# Exploring a nanobody's interface with a cupin protein

The target is a quercetin dioxygenase-like cupin family protein, and the binder is a 118-residue nanobody.

Target sequence: MQKLSLDAKAREHLERAAASSTGRSAETLYGGHEHALRQTLIALRAGTTLSEHENPGEATVLVLRGRVRLRSGEESWEGMAGDLLLVPPARHSLEALEDAATLLTVVKAG

Starting nanobody: QVQLVESGGGLVQAGGSLRLSCAASRSDLIITRMGWYRQAPGKQRELVADIRSVGSINYADSVKGRFTIARDNAKNTAYLQMNSLKPEDTAVYYCNAEVVWHPEWDLWGQGTQVTVSS

Co-folded model of the target and the binder:
Amino acid sequence: MQKLSLDAKAREHLERAAASSTGRSAETLYGGHEHALRQTLIALRAGTTLSEHENPGEATVLVLRGRVRLRSGEESWEGMAGDLLLVPPARHSLEALEDAATLLTVVKAG
Amino acid sequence: QVQLVESGGGLVQAGGSLRLSCAASRSDLIITRMGWYRQAPGKQRELVADIRSVGSINYADSVKGRFTIARDNAKNTAYLQMNSLKPEDTAVYYCNAEVVWHPEWDLWGQGTQVTVSS
């Protein structure tokens, strides 16, 4: 039985992202290639964008800190801390409007 | 399109050393874990070593003290220094990378043969 603090992880990775040349920091908190479920903490410095991609399966983005925008086609959704963004089954991108930390949850299809 | 490019395998005498390299074809990927698995004929694939982006390292008991894994996050490249090689280390070594925010979650290399002769 293990417990992790998302608050602590978010603070850690926000610091790492701020110091990073790419404006990003990430850590998989649960998962791996032997698991269908993966939960990854992703921190982004303001202005950093994760490029468009298709989901490998079903996904959500929980905003832990800051503010982000999830975009798919002509639609976009902004989220702040506490918001759960339901990721569409189409190509999408994520942009940090402020320094932001999110928890990405993905269930691998098939 | 993303690939893992492996190098460094080959034939070596017992007691010798080899250094494996594994590089992701793109440096802009978010890779949270890189490492090696190995598979000998008739056996299941087993973890040898991995290293996470946050720096934590895990080694199989059978290689502790002999193998060292390191990672260059800027280049999305990992290195496995294999010292004091034994015949039981003979296997195909597969690089693996855990990719985030990408259609493919896990990337696998094609494998490189390591053969340790007595």

The site consists mainly of target strands and their adjoining loops, with the edge of a helix alongside. Numbering runs sequentially along each chain rather than following an antibody scheme, and mutations always belong to the nanobody.

All structures and outcomes here are computed predictions about the interface, not measurements. Each variant is built on and compared with the best design so far, called the reference, which is initially the starting nanobody.

## Val54Thr

Val54, in CDR2, rests against target Arg16 and Glu27. What happens when a hydroxyl replaces one of its methyl groups?

Result: Predicted binding is about the same, so the reference stays. Thr54 keeps the contact with target Glu27 but leaves Arg16, suggesting that the latter contributes little.

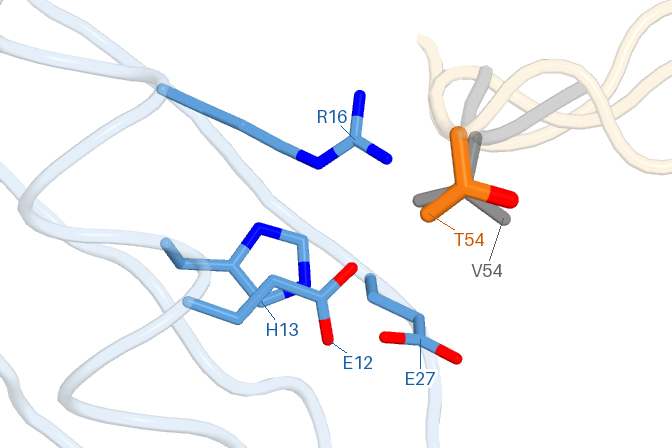
Val54Thr near target Arg16 and Glu27, with the old side chain gray, the new one orange and target residues blue. The close-ups each come from a single predicted structure, whose polar contacts are dashed; the description keeps to bonds found in a majority of the models.

## Ile30Phe + Thr32Asn + Ser56Lys

In CDR1, Ile30 touches target Arg24 and Leu50, while Thr32 lies against target Ala26 and Glu27 and hydrogen-bonds to Thr28. Ser56, in CDR2, has no steady partner. How do larger side chains fare?

Result: No real change in affinity is expected. Phe30 adds target Ser25 and Ala26, Asn32 keeps only the hydrogen bond, and Lys56 remains unengaged. Binder Ser53 loses its bond to target Ala26, so gains and losses may cancel.

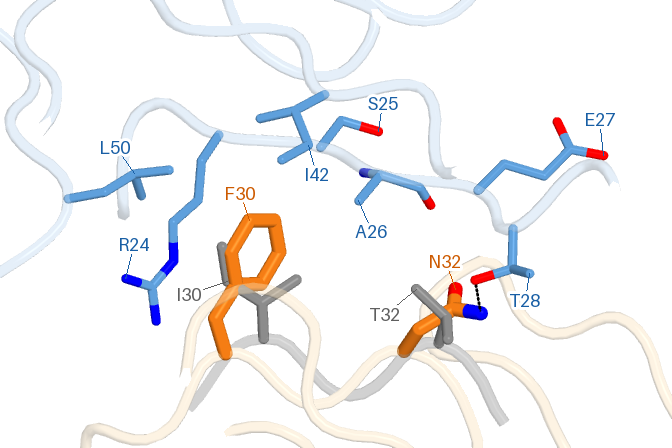
Ile30Phe and Thr32Asn beside target Arg24 through Thr28 and Leu50.

## Glu98Lys

Glu98, in CDR3, hydrogen-bonds to target Thr28 and lies against Arg38. What does reversing its charge do?

Result: This variant is expected to be a far weaker binder. No reliable pose emerges, plausibly because lysine brings a positive charge close to target Arg38.

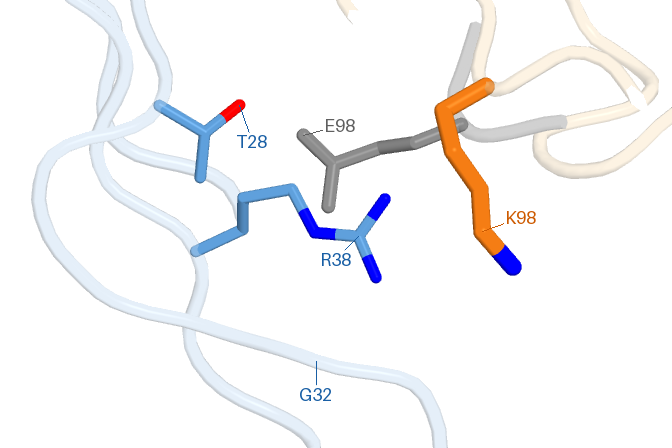
Glu98Lys with target Thr28, Gly32 and Arg38.

## Ile30Tyr

Ile30 sits against target Arg24 and Leu50. How does a phenol ring suit this spot?

Result: A far weaker binder is expected, and its placement is uncertain. Phenylalanine was tolerated alongside other mutations, so ring size alone is an unconvincing explanation.

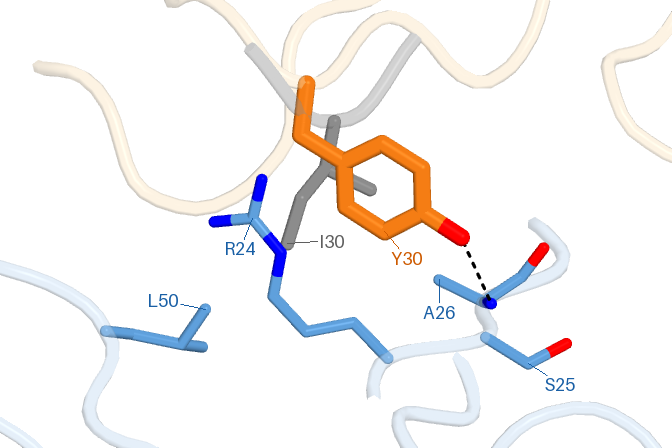
Ile30Tyr near target Arg24, Ala26 and Leu50.

## His102Tyr

His102, in CDR3, only grazes target His53 and Pro56. Does a larger ring make a difference?

Result: Expected affinity is essentially unchanged. Tyr102 is just as peripheral, which probably explains the tolerance, although binder Asn96 gains a hydrogen bond to target His33.

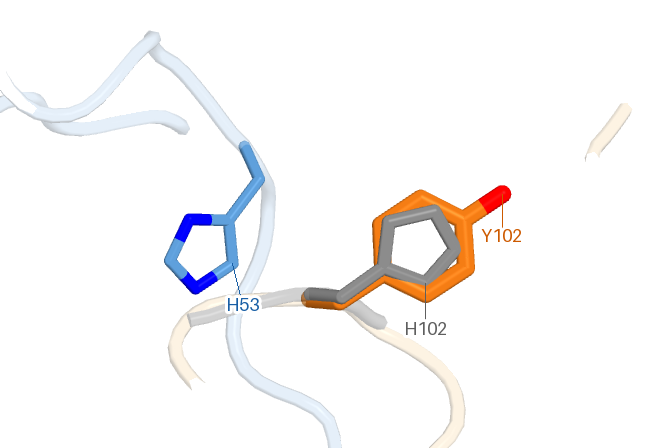
His102Tyr beside target His53.

## Ser53Val + Trp101Ile + His102Asn

Ser53, in CDR2, hydrogen-bonds to the backbone of target Ala26. Trp101, in CDR3, nestles among target Leu50, His53, His92, Ser93, Leu94 and Leu104 and bonds to the Ser51 backbone. His102 is peripheral. What follows from replacing all three?

Result: The variant is expected to be a weaker binder. Val53 has no lasting contact, Ile101 retains only target His53, and Asn102 brushes Glu54. Emptying the tryptophan's pocket is a likely cause, though it is not tested alone.

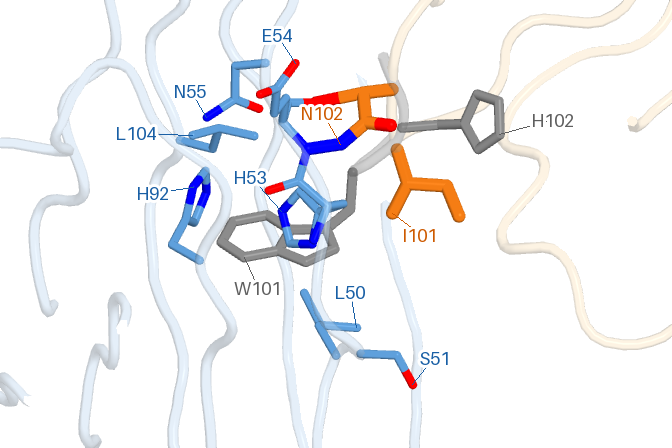
Trp101Ile and His102Asn near target Leu50, His53, His92 and Leu104.

## Ile30Asp

Ile30 offers a hydrocarbon surface to target Arg24 and Leu50. What if it carries a negative charge instead?

Result: Predicted binding holds level, and the starting design remains the reference. Asp30 gives up target Leu50 but forms a salt bridge with Arg24, while binder Asp106 gains one with target Lys108. Charge pairing may offset the lost packing.

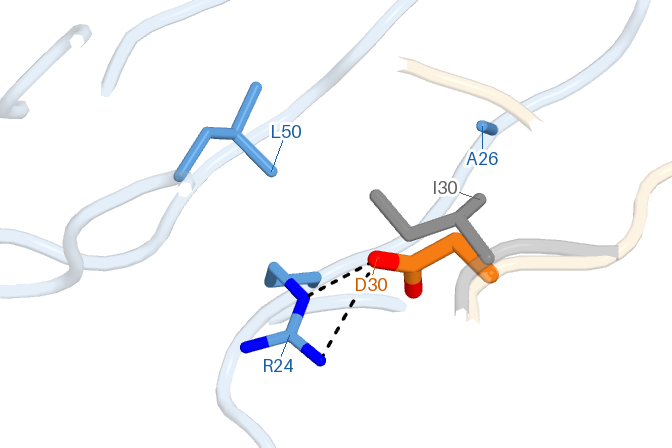
Ile30Asp with target Arg24, Ala26 and Leu50.

## Asp28Lys + Val54Ala + Glu98Pro

The backbone of Asp28, in CDR1, bonds to target Arg24. Val54 touches target Arg16 and Glu27, and Glu98 meets Thr28 and Arg38. How does this combination fare?

Result: Expect a much weaker binder, with no dependable pose. Lysine could repel target Arg24 and proline could distort CDR3, but their effects cannot be separated.

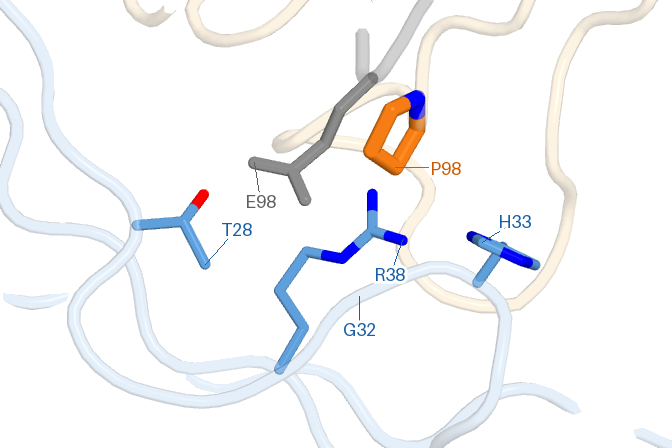
Glu98Pro, overlaid on the earlier design's pose, near target Thr28 and Arg38.

## Ile30Leu + Glu98Trp + Pro103Arg

Ile30 contacts target Arg24 and Leu50, Glu98 contacts Thr28 and Arg38, and Pro103, in CDR3, leans on His53. What comes of an isomer swap and two bulkier residues?

Result: This variant is expected to be a stronger binder and becomes the reference. Leu30 meets target Ala26 and Leu50, Trp98 spreads over Thr28, Gly32 and Arg38, and Arg103 skims Glu54 through Pro56. The broad indole may more than repay glutamate's lost hydrogen bond, but the credit belongs to the set.

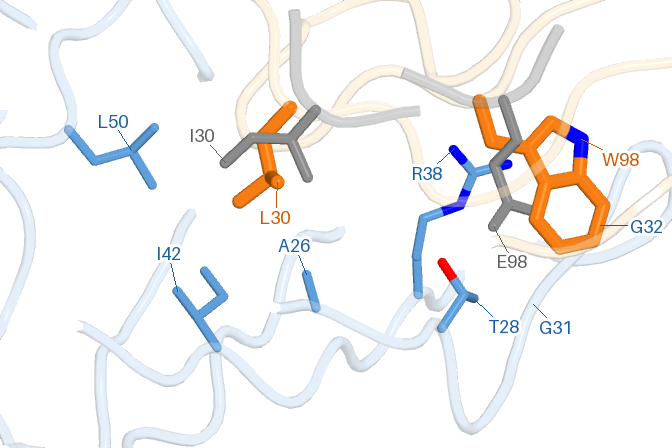
Glu98Trp and Ile30Leu with target Ala26, Thr28, Gly32, Arg38 and Leu50.

## Leu29Glu + Arg103His + Asp106Arg

Leu29, in CDR1, lightly touches target Arg24 and His53, and Arg103 skims Glu54 through Pro56. Asp106, in CDR3, bonds to target His33 and forms a salt bridge with Arg38. What does rearranging the charges do?

Result: A weaker binder is expected. Glu29 stays marginal and His103 rests on target Pro56. Arg106 keeps target His33 but cannot pair with Arg38, a plausible source of the decline.

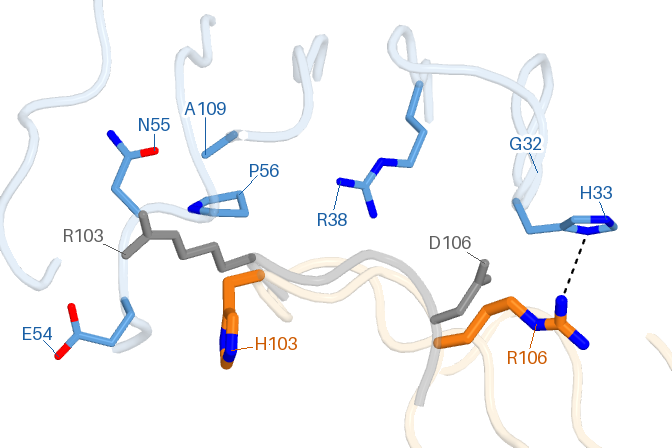
Arg103His and Asp106Arg near target His33, Arg38, Glu54 and Pro56.

## Leu30Gly + Thr32Gly + Asn96Asp

Leu30 and Thr32 together cover target Ala26 through Thr28 and Leu50, while Asn96, in CDR3, hardly reaches His33. How do two glycines and an acid affect the fit?

Result: The variant is expected to be a far weaker binder, and no convincing complex is predicted. The glycines may both strip away packing and loosen CDR1, though Asp96 could contribute.

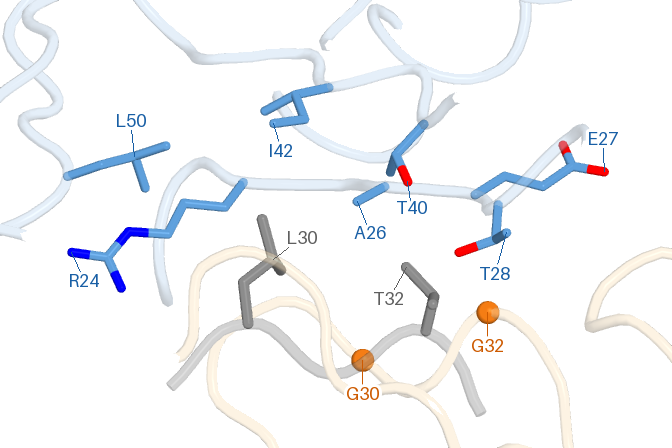
Thr32Gly and Leu30Gly near target Ala26, Glu27, Thr28 and Leu50.

## Trp105Leu

Trp105, in CDR3, spans target His35 through Arg38 and Val106 through Lys108, and its backbone bonds to Arg38. What does a smaller hydrophobic residue do here?

Result: A stronger binder is expected, and it takes over as the reference. Leu105 keeps the backbone bond and fits against target Arg38, Pro56, Val106 and Lys108. Binder Trp101 gains hydrogen bonds with target Leu50, Ser51 and His53, suggesting that less bulk lets the loop settle better.

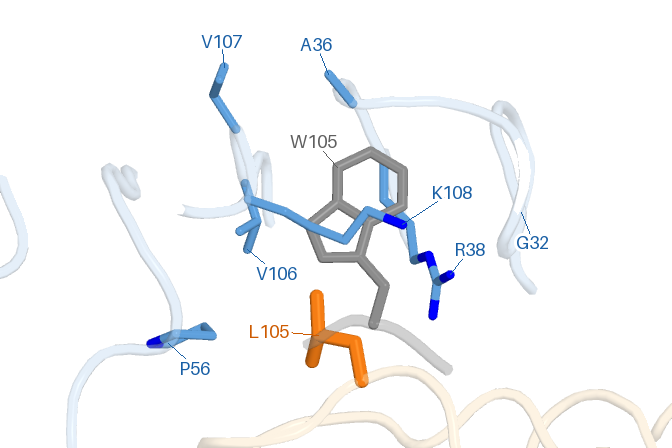
Trp105Leu among target Arg38, Pro56, Val106 and Lys108.

## Leu30Lys + Arg103Leu + Leu105Val

In this reference, Leu30 touches target Arg24 and Ala26, Arg103 forms a salt bridge with Glu54, and Leu105 sits between Arg38, Pro56, Val106 and Lys108. What happens when all three change?

Result: Predictions point to a much weaker binder whose position is unresolved. Repulsion from target Arg24, the missing salt bridge and valine's shorter reach are all candidate causes.

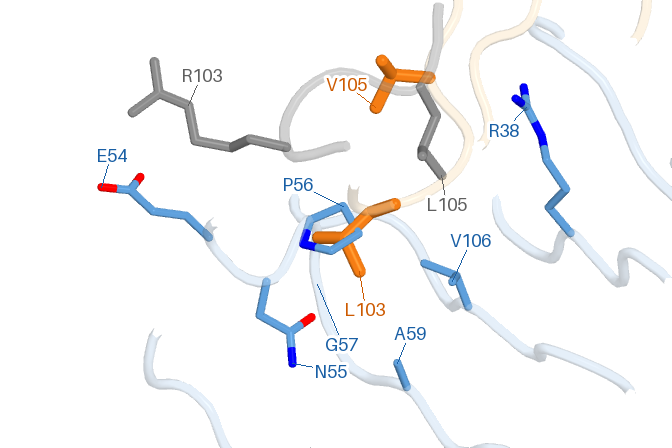
Arg103Leu and Leu105Val, overlaid on the earlier design's pose, near target Arg38, Glu54, Pro56 and Val106.

## Asp28Gly + Leu29Val + Val100Gly

Asp28 bonds through its backbone to target Arg24, which Leu29 only brushes. Val100, in CDR3, covers target Thr40 and Ile42. What is the effect of trimming them?

Result: This is expected to be a far weaker binder, without a trustworthy pose. Lost packing at position 100 and floppier loops may share responsibility.

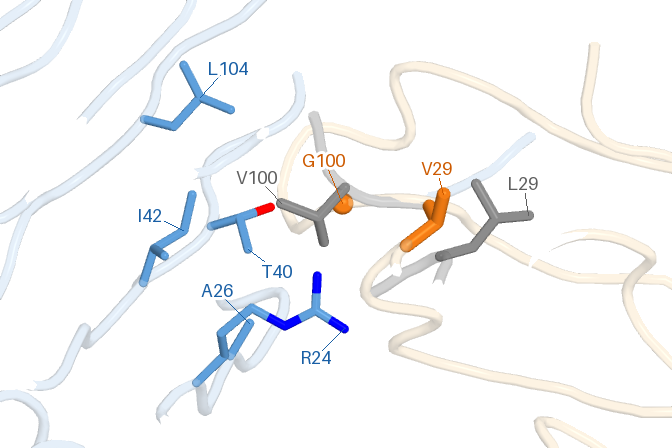
Val100Gly and Leu29Val, overlaid on the earlier design's pose, near target Arg24, Thr40 and Ile42.

## Thr32Gly + Val100Pro + Asp106Glu

Thr32 engages target Ala26 through Thr28, Val100 covers Thr40 and Ile42, and Asp106 touches His33 and pairs with Arg38 and Lys108. How do glycine, proline and a longer acid compare?

Result: The combination is expected to be a weaker binder. Gly32 bonds to target Thr28 through its backbone but loses the packing, Pro100 preserves valine's contacts, and Glu106 pairs with Lys108 but not Arg38. Binder Ser53 also loses its bond to target Ala26, so small losses may add up.

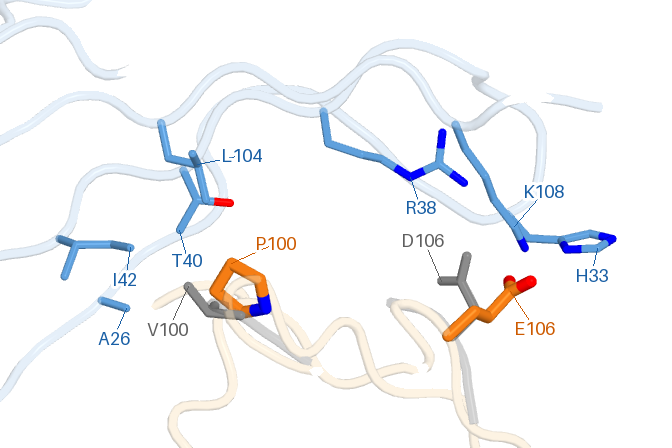
Asp106Glu and Val100Pro with target Arg38, Thr40, Ile42 and Lys108.

## Leu30Tyr

Leu30 lies against target Arg24 and Ala26. How does tyrosine fare here now that CDR3 has changed?

Result: Again a weaker binder is expected, though the drop is smaller than before. Tyr30 adds target Ser25 and a hydrogen bond to the Ala26 backbone, so the contacts do not explain the outcome.

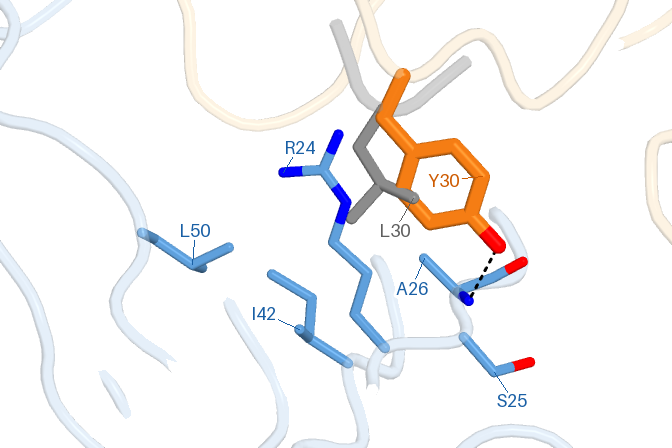
Leu30Tyr beside target Arg24, Ser25 and Ala26.

## Thr32His

Thr32 packs against target Ala26 and Glu27 and hydrogen-bonds to Thr28. What does a polar ring do in its place?

Result: The variant is expected to be a far weaker binder. His32 touches target Glu27 and Thr28 but loses the hydrogen bond and the Ala26 contact. The ring may be too bulky to sit properly against this strand.

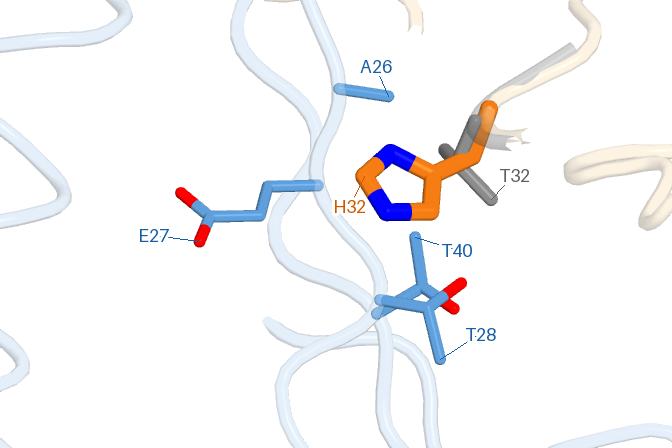
Thr32His with target Ala26, Glu27 and Thr28.

## The final design

The best design carries Ile30Leu + Glu98Trp + Pro103Arg + Trp105Leu. It is expected to be a far stronger binder than the starting nanobody, and its interface is predicted with confidence.

Final nanobody: QVQLVESGGGLVQAGGSLRLSCAASRSDLLITRMGWYRQAPGKQRELVADIRSVGSINYADSVKGRFTIARDNAKNTAYLQMNSLKPEDTAVYYCNAWVVWHRELDLWGQGTQVTVSS

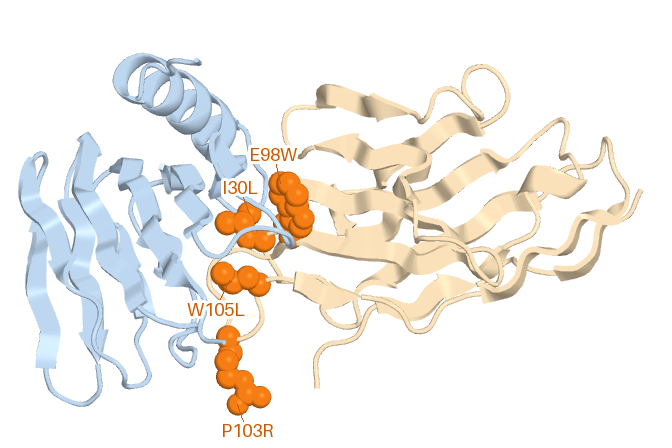
The whole final complex, with the target pale blue, the binder pale orange and side chains that differ from the start as orange spheres.

## What this target wants from a binder

The predictions favor an interface carried mainly by CDR3. Binder Trp101 fills the pocket around target Leu50, His53, His92 and Leu104, Val100 covers Thr40 and Ile42, and Trp98 lies over Thr28, Gly32 and Arg38. At binder position 105, leucine is preferred to tryptophan, the only gain traced to a single mutation.

Complementary charges appear to help, with binder Asp106 facing target Arg38 and Lys108, and binder Arg103 facing target Glu54. In CDR1, the predictions favor a small hydrogen-bonding residue such as Thr32 against target Thr28. Binder position 30 accepts leucine, isoleucine or aspartate, while positions 54 and 102 tolerate conservative changes.

Avoid lysine at binder position 98, tyrosine at 30 and histidine at 32, each of which lowers predicted affinity on its own. Evidence from combined mutations also argues, less directly, against shrinking Trp101, putting glycine at contact positions, or placing positive charge opposite target Arg24 or Arg38.